Editing an antibody against a TrkA-C domain-containing protein

The target is a TrkA-C domain-containing protein from Prevotellaceae: MSSSWFIVLGEMSVLFICLYWYLQHNHERKFAVVIEHDSIEGLTLGKVEELISRRFVVREIRLADSSNCIVHPDDDTVLHHGDHLLIQARPHEIEPIIAFLGQRENTTK

The starting antibody Fv, numbered sequentially along each chain, is: VH: QVQLQQPGAELVKPGASVRLSCKASGYTFTSRWMYWVRQRPGQGLQSIGGINPRTGSTNFNERFKTKATLTVDKSSSIAYLQLNSLTSEDSAVYYCTRLGSPETPGALDYWGQGTLVTVSA VL: DIQMTQTTSSLSASLGDRVTISCRASQDVLNFLNWYQQKPDGTVKLLIYYSTNLASGVSSRFSGSGSGTDYSLTIKNLEQEDIATYFCQQVFRNTRTFGGGTKLEIK

Predicted starting complex, target first:
Amino acid sequence: MSSSWFIVLGEMSVLFICLYWYLQHNHERKFAVVIEHDSIEGLTLGKVEELISRRFVVREIRLADSSNCIVHPDDDTVLHHGDHLLIQARPHEIEPIIAFLGQRENTTK
Amino acid sequence: QVQLQQPGAELVKPGASVRLSCKASGYTFTSRWMYWVRQRPGQGLQSIGGINPRTGSTNFNERFKTKATLTVDKSSSIAYLQLNSLTSEDSAVYYCTRLGSPETPGALDYWGQGTLVTVSA
Amino acid sequence: DIQMTQTTSSLSASLGDRVTISCRASQDVLNFLNWYQQKPDGTVKLLIYYSTNLASGVSSRFSGSGSGTDYSLTIKNLEQEDIATYFCQQVFRNTRTFGGGTKLEIK
């Protein structure tokens, strides 16, 4: 009877769903944060990365005073209140990073 | 030679408004946030809020959002705290102080001498 | 809002003593914690920023320590000029909350 191979297929489907979920759960995501905590004002990106002490990458900074955007900002970049940061991190890191920096930007990106 | 100059005292009547000034010198006024701190007689320090002189953006502690208004005059390097609908509970010393970043990240590194506001009938 | 608690409101000590003033936050402030000295005449001075760093011109008799929710200011070799009220302040949030203060007196 082929019923035992139906059980194997069912188990393989569950394993495949679990693997898919694991990969999606650990996939780095991009999100935007507006710098709203004034204690960040005037700090360099490198100093902020040291203070947060979590794994993330700042991809872009849109400056509060202009339409200019800094792509791949270096660690010497000075952060100001109102700057918009595009950050890449694992899903579990997102909320702590937002809590440190300010407020999540209402975007789909 | 950073200095924050405040008038020594203001006497006001209940229900009135007062505008306190803080004249900054010895640094670029627009480079640093300016904060205001209240101290009632025999009490501790209470943060009121701050203003970014460059952008005019403000942050307020919740209890002061309707009591206080913060403004600046960039050309004269003066920060202002306006207090509305004064009561005797508003009698206090009011300090201005500046954000010390980047030298002292997040800290208030220079303070005015304070203005004593007395609200009495 | 983040509440800052200094449970000791008044502290008496002798000249030359070592004193420790405690400060507790209602949540983790990630070392964004400052200490200020207010002299009896009302003048306020920054002592410690970011939990442990001495501000410019501050005596090395002062030191800061702690992390998370629990922070301390230590004054060693107490001098007459140290008579003051000491405030902690969290600056992790824009509310910038002070502790209630600890008044230091000399016996």
């Amino acid at each position: 009877m082929s019923s035992s191979w139906f059980i194997v297929l069912g188990e393989m489907s569950v394993l495949f769903i679990c693997l898919y979920w694991y990969l999606q759960h650990n996939h780095e995501r991009k999100f935007a944060v507006v710098i709203e905590h004034d204690s960040i004002e005037g700090l360099t990106l490198g100093k902020v990365e040291e203070l947060i002490s979590r794994r993330f990458v700042v991809r872009e900074i849109r400056l509060a005073d202009s339409s200019n955007c800094i792509v791949h900002p270096d660690d010497d970049t000075v952060l100001h209140h109102g700057d918009h940061l595009l950050i890449q991190a694992r899903p579990h890191e997102i909320e702590p990073i937002i809590a440190f920096l300010g407020q999540r930007e209402n975007t789909t990106k | 030679q950073v200095q924050l100059q405040q008038p020594g005292a203001e006497l006001v009547k209940p229900g009135a408004s007062v505008r306190l000034s803080c004249k900054a010198s010895g640094y670029t006024f627009t480079s640093r946030w300016m904060y205001w701190v209240r101290q009632r007689p025999g009490q501790g320090l209470q943060s009121i809020g701050g203003i970014n002189p460059r952008t005019g953006s403000t942050n307020f502690n919740e209890r002061f959002k309707t009591k206080a208004t913060l403004t600046v005059d960039k050309s004269s390097s003066i920060a202002y705290l306006q207090l509305n609908s004064l009561t005797s509970e508003d009698s206090a010393v009011y300090y201005c102080t500046r954000l010390g970043s980047p030298e002292t990240p997040g800290a208030l590194d220079y303070w005015g001498q304070g203005t004593l506001v007395t609200v009495s009938a | 809002d983040i509440q800052m608690t200094q449970t000791t409101s008044s502290l008496s000590a002798s000249l030359g003593d070592r004193v420790t003033i405690s400060c507790r936050a209602s949540q983790d402030v990630l070392n964004f914690l400052n200490w200020y000295q207010q002299k009896p005449d009302g003048t306020v001075k920054l002592l410690i920023y970011y939990s442990t760093n001495l501000a410019s011109g501050v005596s090395s008799r002062f030191s800061g320590s702690g992390s998370g929710t629990d922070y301390s200011l230590t004054i060693k070799n107490l001098e007459q000029e140290d008579i003051a009220t000491y405030f902690c302040q969290q600056v992790f949030r824009n509310t910038r909350t002070f502790g209630g203060g600890t008044k230091l007196e000399i016996k």

All structures and effects described here are computed predictions, judged at the binding interface, and none is measured.

What does light F92M + N94H do to the starting design? Light F92 rests on target A99 and F100, while light N94 lies against target H37 and hydrogen-bonds to the backbone of E36 and D38. Computed binding goes down. No reliable pose emerges, so neither edit can be singled out.

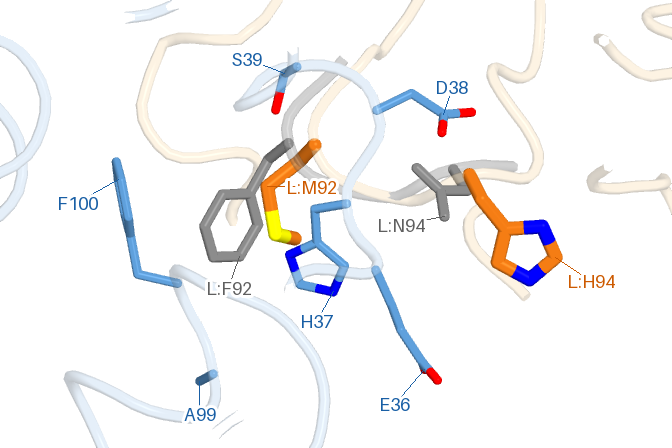
Light F92M + N94H near target E36, H37, D38, A99 and F100, with old side chains gray, new ones orange and the target blue. Throughout, dashed lines are the polar contacts of just the one model drawn; some don't hold up in repeat predictions, and the text doesn't count them.

How does heavy W33F + light N94L fare? Heavy W33 covers target D38, E41 and H81, and light N94 makes its backbone bonds. The pair is predicted to be very damaging. The pose is uncertain, though shrinking a ring while removing a polar side chain may loosen the hold around target D38.

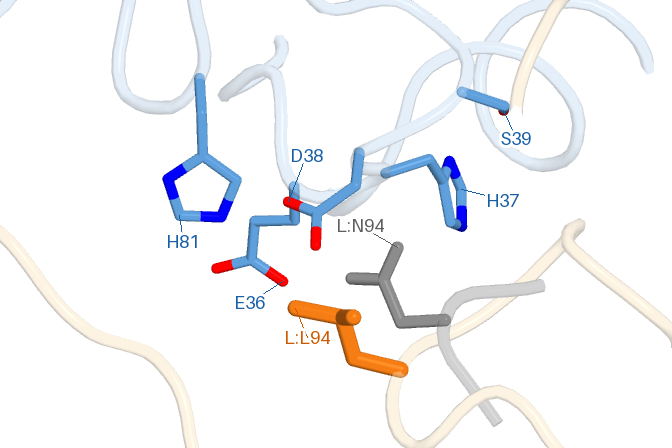
Light N94L near target E36, H37 and D38.

What if light N94L comes with light S51T, at a serine with no stable target contact? This design is far inferior by the score, and its placement is unclear. Leucine cannot make asparagine's side-chain hydrogen bonds, which may matter in the starting pose.

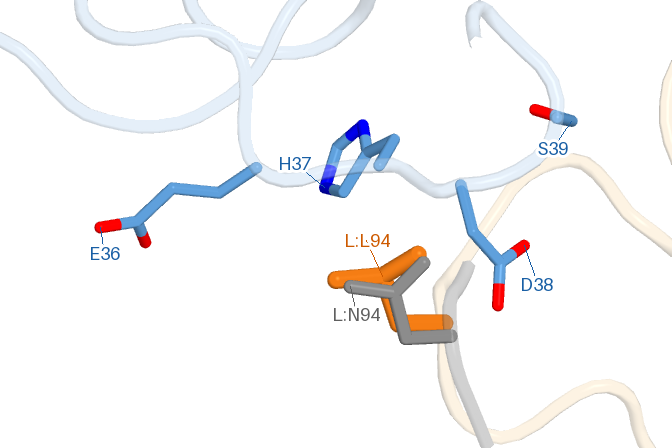
Light N94L, overlaid on the earlier pose, near target E36, H37 and D38.

Consider light L30T + R93E, where the leucine touches target F100 and the arginine touches target H37. Which way does the prediction move? The edits are predicted to diminish binding. Without a dependable pose, one can only suspect that glutamate suits this acid-rich part of the target poorly.

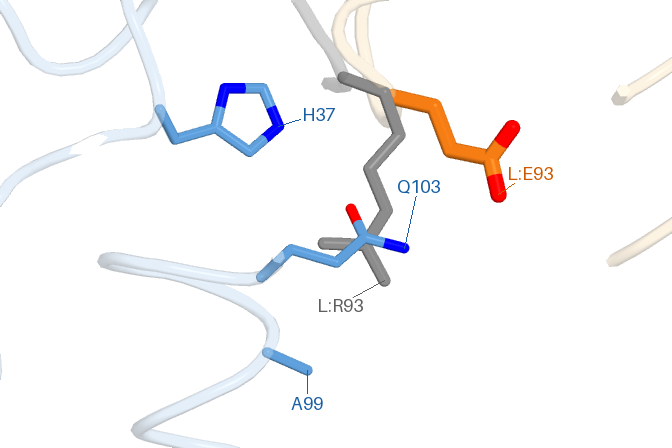
Light R93E near target H37 and A99.

What follows from light Y50A + R96L? Light Y50 leans on target L51, and light R96 forms a salt bridge with target D38. The design is predicted to destabilize the complex greatly. No pose is trustworthy, but losing a ring and a charge together plausibly weakens two separate patches.

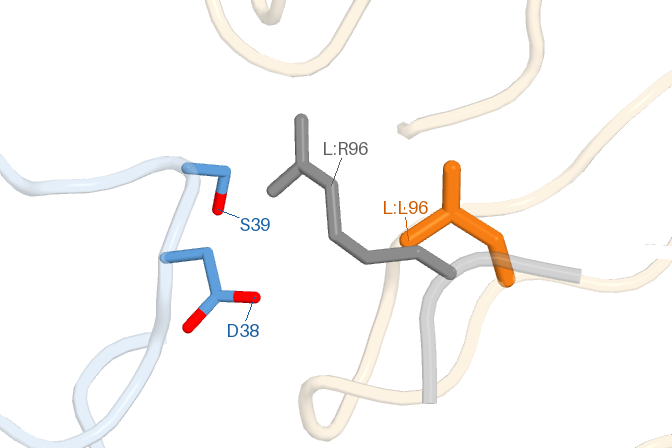
Light R96L near target D38 and S39.

How about heavy W33F + light L30E, replacing the tryptophan on target D38, E41 and H81 and the leucine on target F100? Computed binding goes up, making this the best design so far. The pose shifts, leaving heavy F33 on target E41 and light E30 only grazing target F100. Heavy P102 gains a backbone bond with target T44, and heavy E103 reaches target K47. These gains may outweigh lost bonds to target D38 and S39.

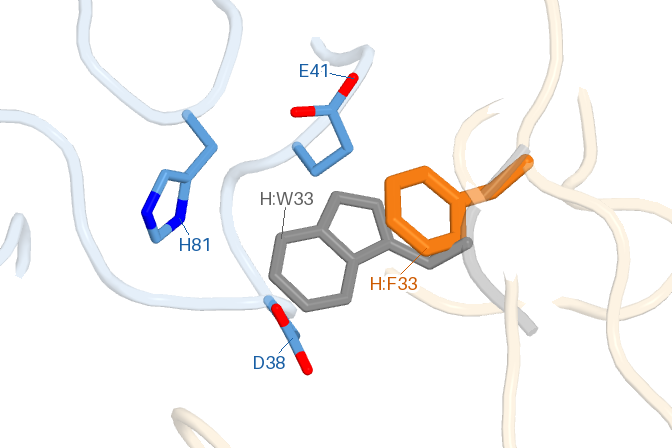
Heavy W33F near target D38, E41 and H81.

With those edits kept, what does heavy N52L + heavy P102Q + light N94L do? Heavy N52 has no regular partner, heavy P102 meets target L43 and T44, and light N94 bonds to the backbone of target D38. The trio is predicted to be advantageous and becomes the best design so far.

The pose moves again. Heavy L52 meets target E41, and light L94 rests on target H37. Heavy Q102 touches target K47 and hydrogen-bonds to both the backbone and side chain of target T44, probably a good use of its amide. Light N94L appeared in two losing designs, so its effect seems to depend on context.

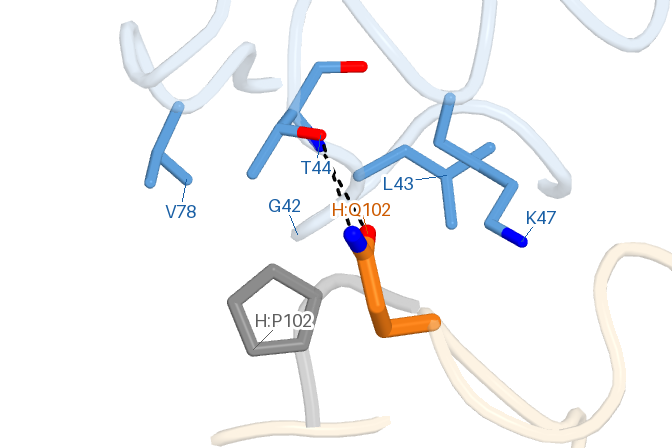
Heavy P102Q near target L43, T44 and K47.

Building on that design, what comes of heavy S57A + heavy S101G + light R93Q? The serines only brush the target, heavy S57 at H81 and heavy S101 at E41 to L43. Light R93 has a backbone bond to target H37 and a salt bridge with target E95. The result is inferior by the score. The small replacements still make little contact, and light Q93 keeps the backbone bond but loses the bridge, a likely cost.

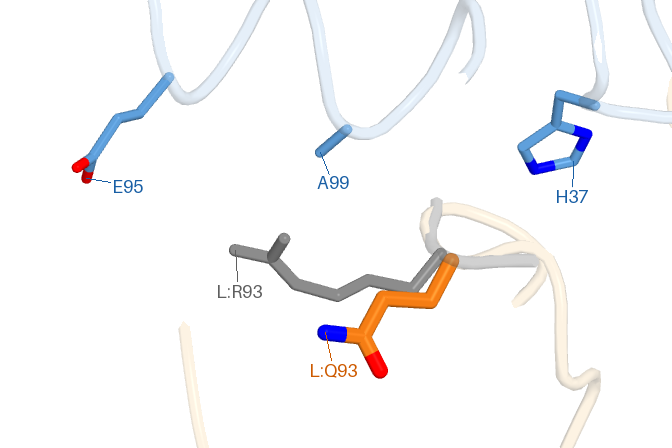
Light R93Q near target H37 and E95.

What happens with heavy F33V + heavy R54H + light L94N? Heavy F33 lies on target D38 and E41, heavy R54 pairs with target E41 and bonds to H80, and light L94 touches target H37. Computed binding drops steeply. Light N94 regains its backbone bonds, but heavy V33 scarcely reaches target D38 and heavy H54 has no lasting contact. Giving up both the ring and the charge at target E41 probably outweighs the restored bonds.

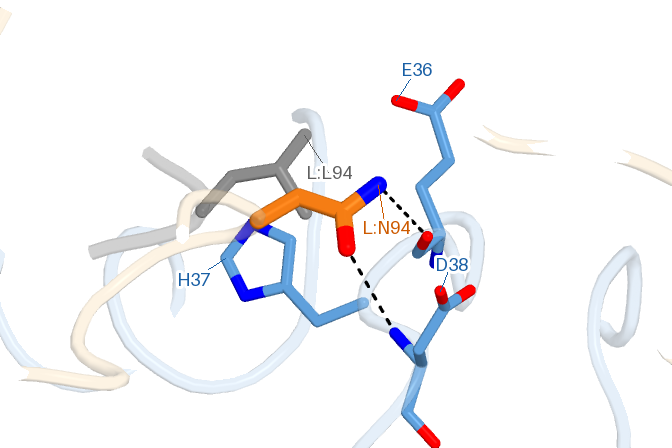
Light L94N near target E36, H37 and D38.

Take heavy Q102Y + heavy G106L + light E30A. Heavy Q102 bonds to target T44, heavy G106 skims target S39, and light E30 now forms a salt bridge with the target's own R54. What is the effect? The set is predicted to diminish binding sharply, and no convincing pose is found. Lost polar partners or crowding at the former glycine could be responsible.

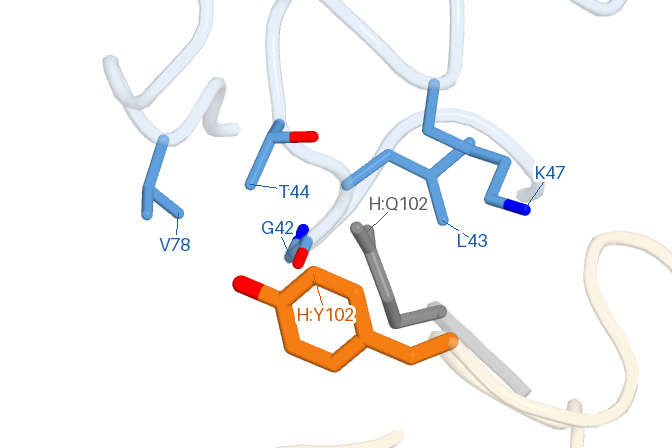
Heavy Q102Y, overlaid on the earlier pose, near target T44 and K47.

What does heavy Y35R + light R96A bring? The tyrosine hydrogen-bonds to target D38, and the arginine at this stage bonds to target S39. The design is predicted to be highly damaging. Heavy R35 does form a salt bridge with target D38, which light A96 hardly touches. However, the pose shifts and heavy L52 and R54 lose target E41, so the new bridge may come at the expense of existing contacts.

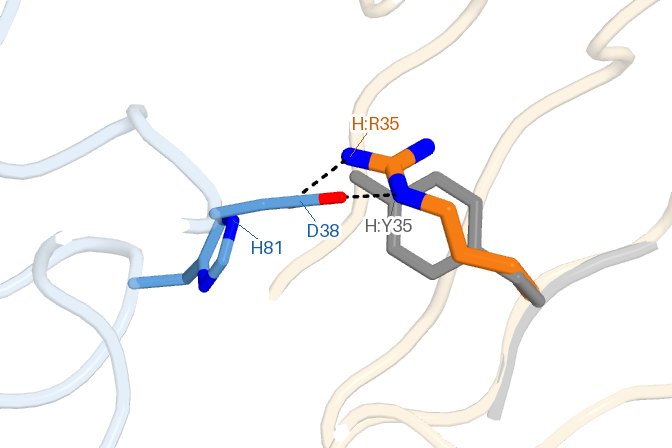
Heavy Y35R near target D38 and H81, with the old binder overlaid on the new pose.

How does heavy N59L + heavy L99I + light R93Y compare? Both heavy residues touch target D38, N59 with a hydrogen bond, while light R93 holds target H37 and E95. The edits are predicted to be tolerated, with little net change, and are not kept. Heavy L59 and I99 stay against target D38, and light Y93 settles on target A99. That packing, with a restored bridge from light R96 to target D38, may offset the lost polar contacts.

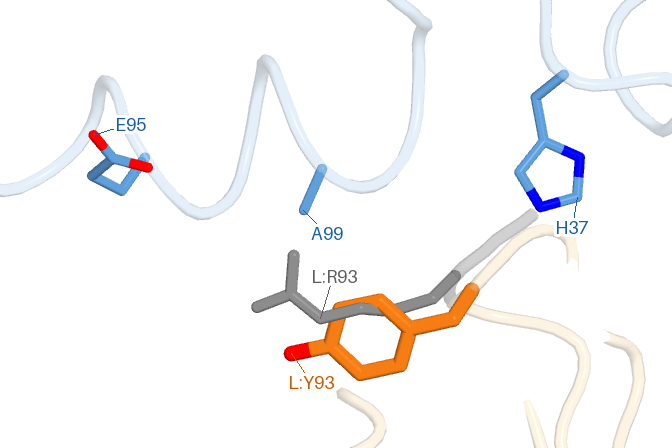
Light R93Y near target H37, E95 and A99.

And heavy S101T + light E30V? The serine lightly touches target E41 to L43, and the glutamate pairs with target R54. Computed binding falls a long way. Heavy T101 remains just as marginal, while light V30 makes no consistent contact and light R93 loses target E95. The missing salt bridges are the likeliest cause.

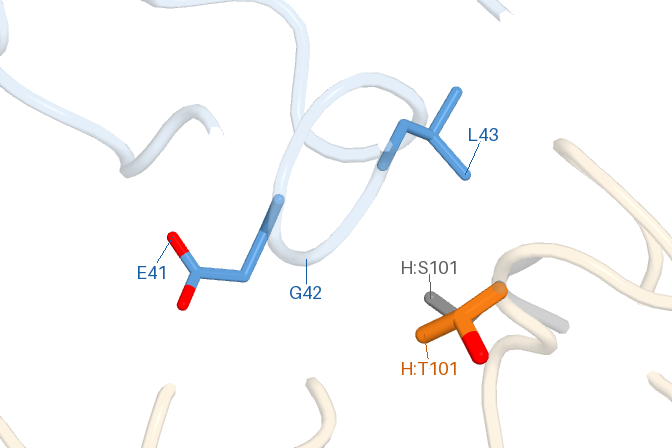
Heavy S101T near target E41, G42 and L43.

What is the effect of heavy Y35F + light Y50D? Heavy Y35 bonds to target D38, and light Y50 both leans on target L51 and bonds to its backbone. The pair is predicted to destabilize the complex severely. The pose is unresolved, but aspartate would trade a broad ring for a charge beside a leucine, probably a poor match.

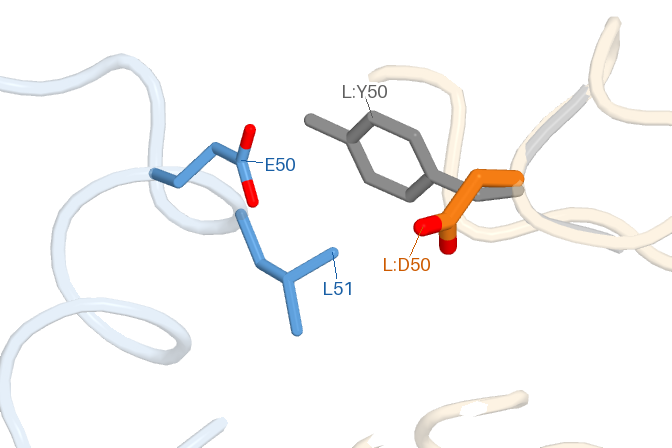
Light Y50D, overlaid on the earlier pose, near target E50 and L51.

Where does heavy F33W + heavy G106E + light Y50N lead? The phenylalanine sits on target D38 and E41, the glycine just reaches target S39, and the tyrosine holds target L51. The design is much inferior by the score, with no credible pose. Tryptophan was accommodated at the start, so suspicion falls more on the lost tyrosine or on an acid introduced near target D38.

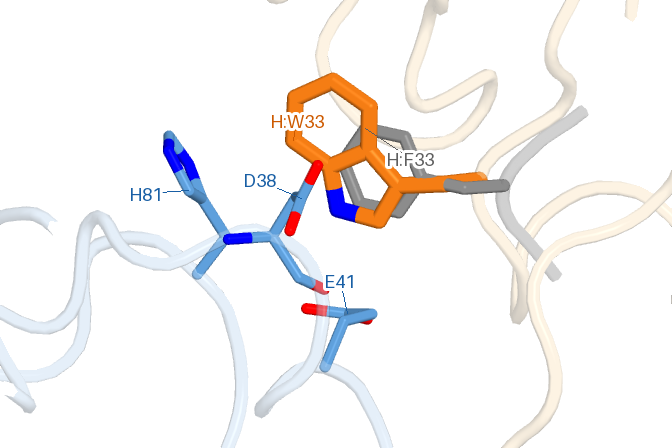
Heavy F33W near target D38, E41 and H81.

What about heavy P105D + light R93G? The proline nestles among target L43, K47 and L51, and the arginine engages target H37 and E95. Computed binding goes down markedly. The model cannot place the antibody with confidence. Aspartate probably suits the two leucines badly, and losing proline while adding glycine may loosen both loops.

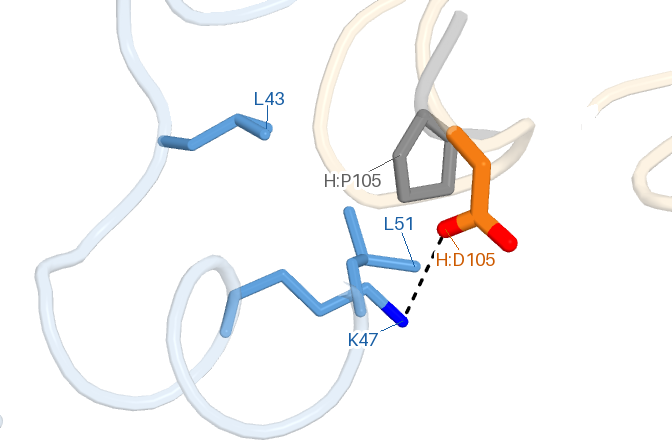
Heavy P105D near target L43, K47 and L51.

What does heavy L99V + light V91I do? The leucine lies against target D38, and the valine makes a backbone bond to target H37. The pair is predicted to boost binding and is kept. Heavy V99 only skims target D38 and S39, while light I91 retains the backbone bond. Elsewhere, heavy F33 gains target H81, light F32 gains target I52 and light F92 makes a backbone bond with target F100, although heavy Y35 loses target D38. The edits' own contacts explain little, so the benefit may come from neighbors settling differently.

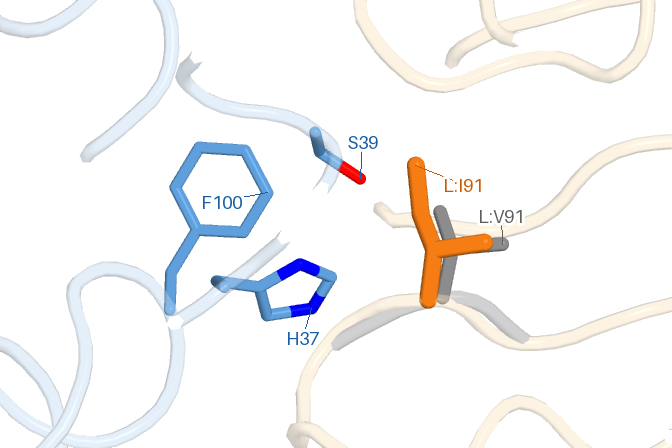
Light V91I near target H37, S39 and F100.

The best design overall carries heavy W33F + N52L + L99V + P102Q and light L30E + V91I + N94L. It has a confidently modelled interface and is predicted to bind far better than the start. Its sequence is: VH: QVQLQQPGAELVKPGASVRLSCKASGYTFTSRFMYWVRQRPGQGLQSIGGILPRTGSTNFNERFKTKATLTVDKSSSIAYLQLNSLTSEDSAVYYCTRVGSQETPGALDYWGQGTLVTVSA VL: DIQMTQTTSSLSASLGDRVTISCRASQDVENFLNWYQQKPDGTVKLLIYYSTNLASGVSSRFSGSGSGTDYSLTIKNLEQEDIATYFCQQIFRLTRTFGGGTKLEIK

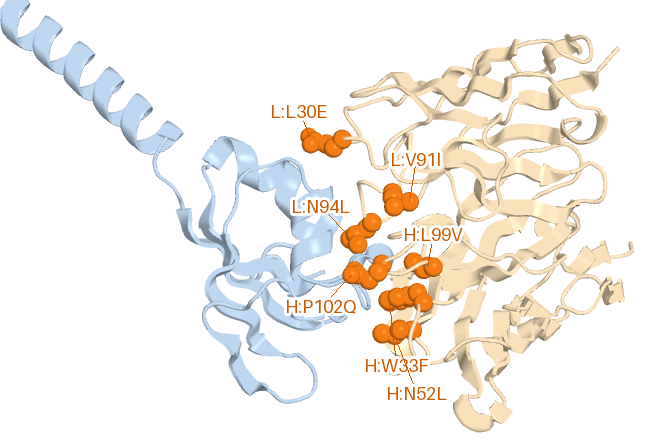
The whole final complex, with the target pale blue, the binder pale orange and side chains that differ from the start as orange spheres.

The predictions favor complementary charges around a well-packed interface, although every design combined edits and no residue's contribution is isolated. Arginines at heavy 54, light 93 and light 96 meet target E41, E95 and D38, while glutamate at light 30 meets target R54. Tyrosine is a possible alternative at light 93. Glutamine at heavy 102 supplies hydrogen bonds to target T44.

For packing, the predictions favor phenylalanine at heavy 33 over target D38, E41 and H81, and proline at heavy 105 among target L43, K47 and L51. Aromatic rings at light 32, 50 and 92 cover target L51, I52, P96, A99 and F100. In the shifted pose, medium-sized nonpolar side chains suit heavy 52 and 99 and light 91 and 94. The predictions argue against small or acidic replacements for light Y50, an acid at heavy 105, larger residues at heavy G106, and giving up the salt bridges without gaining contacts in return.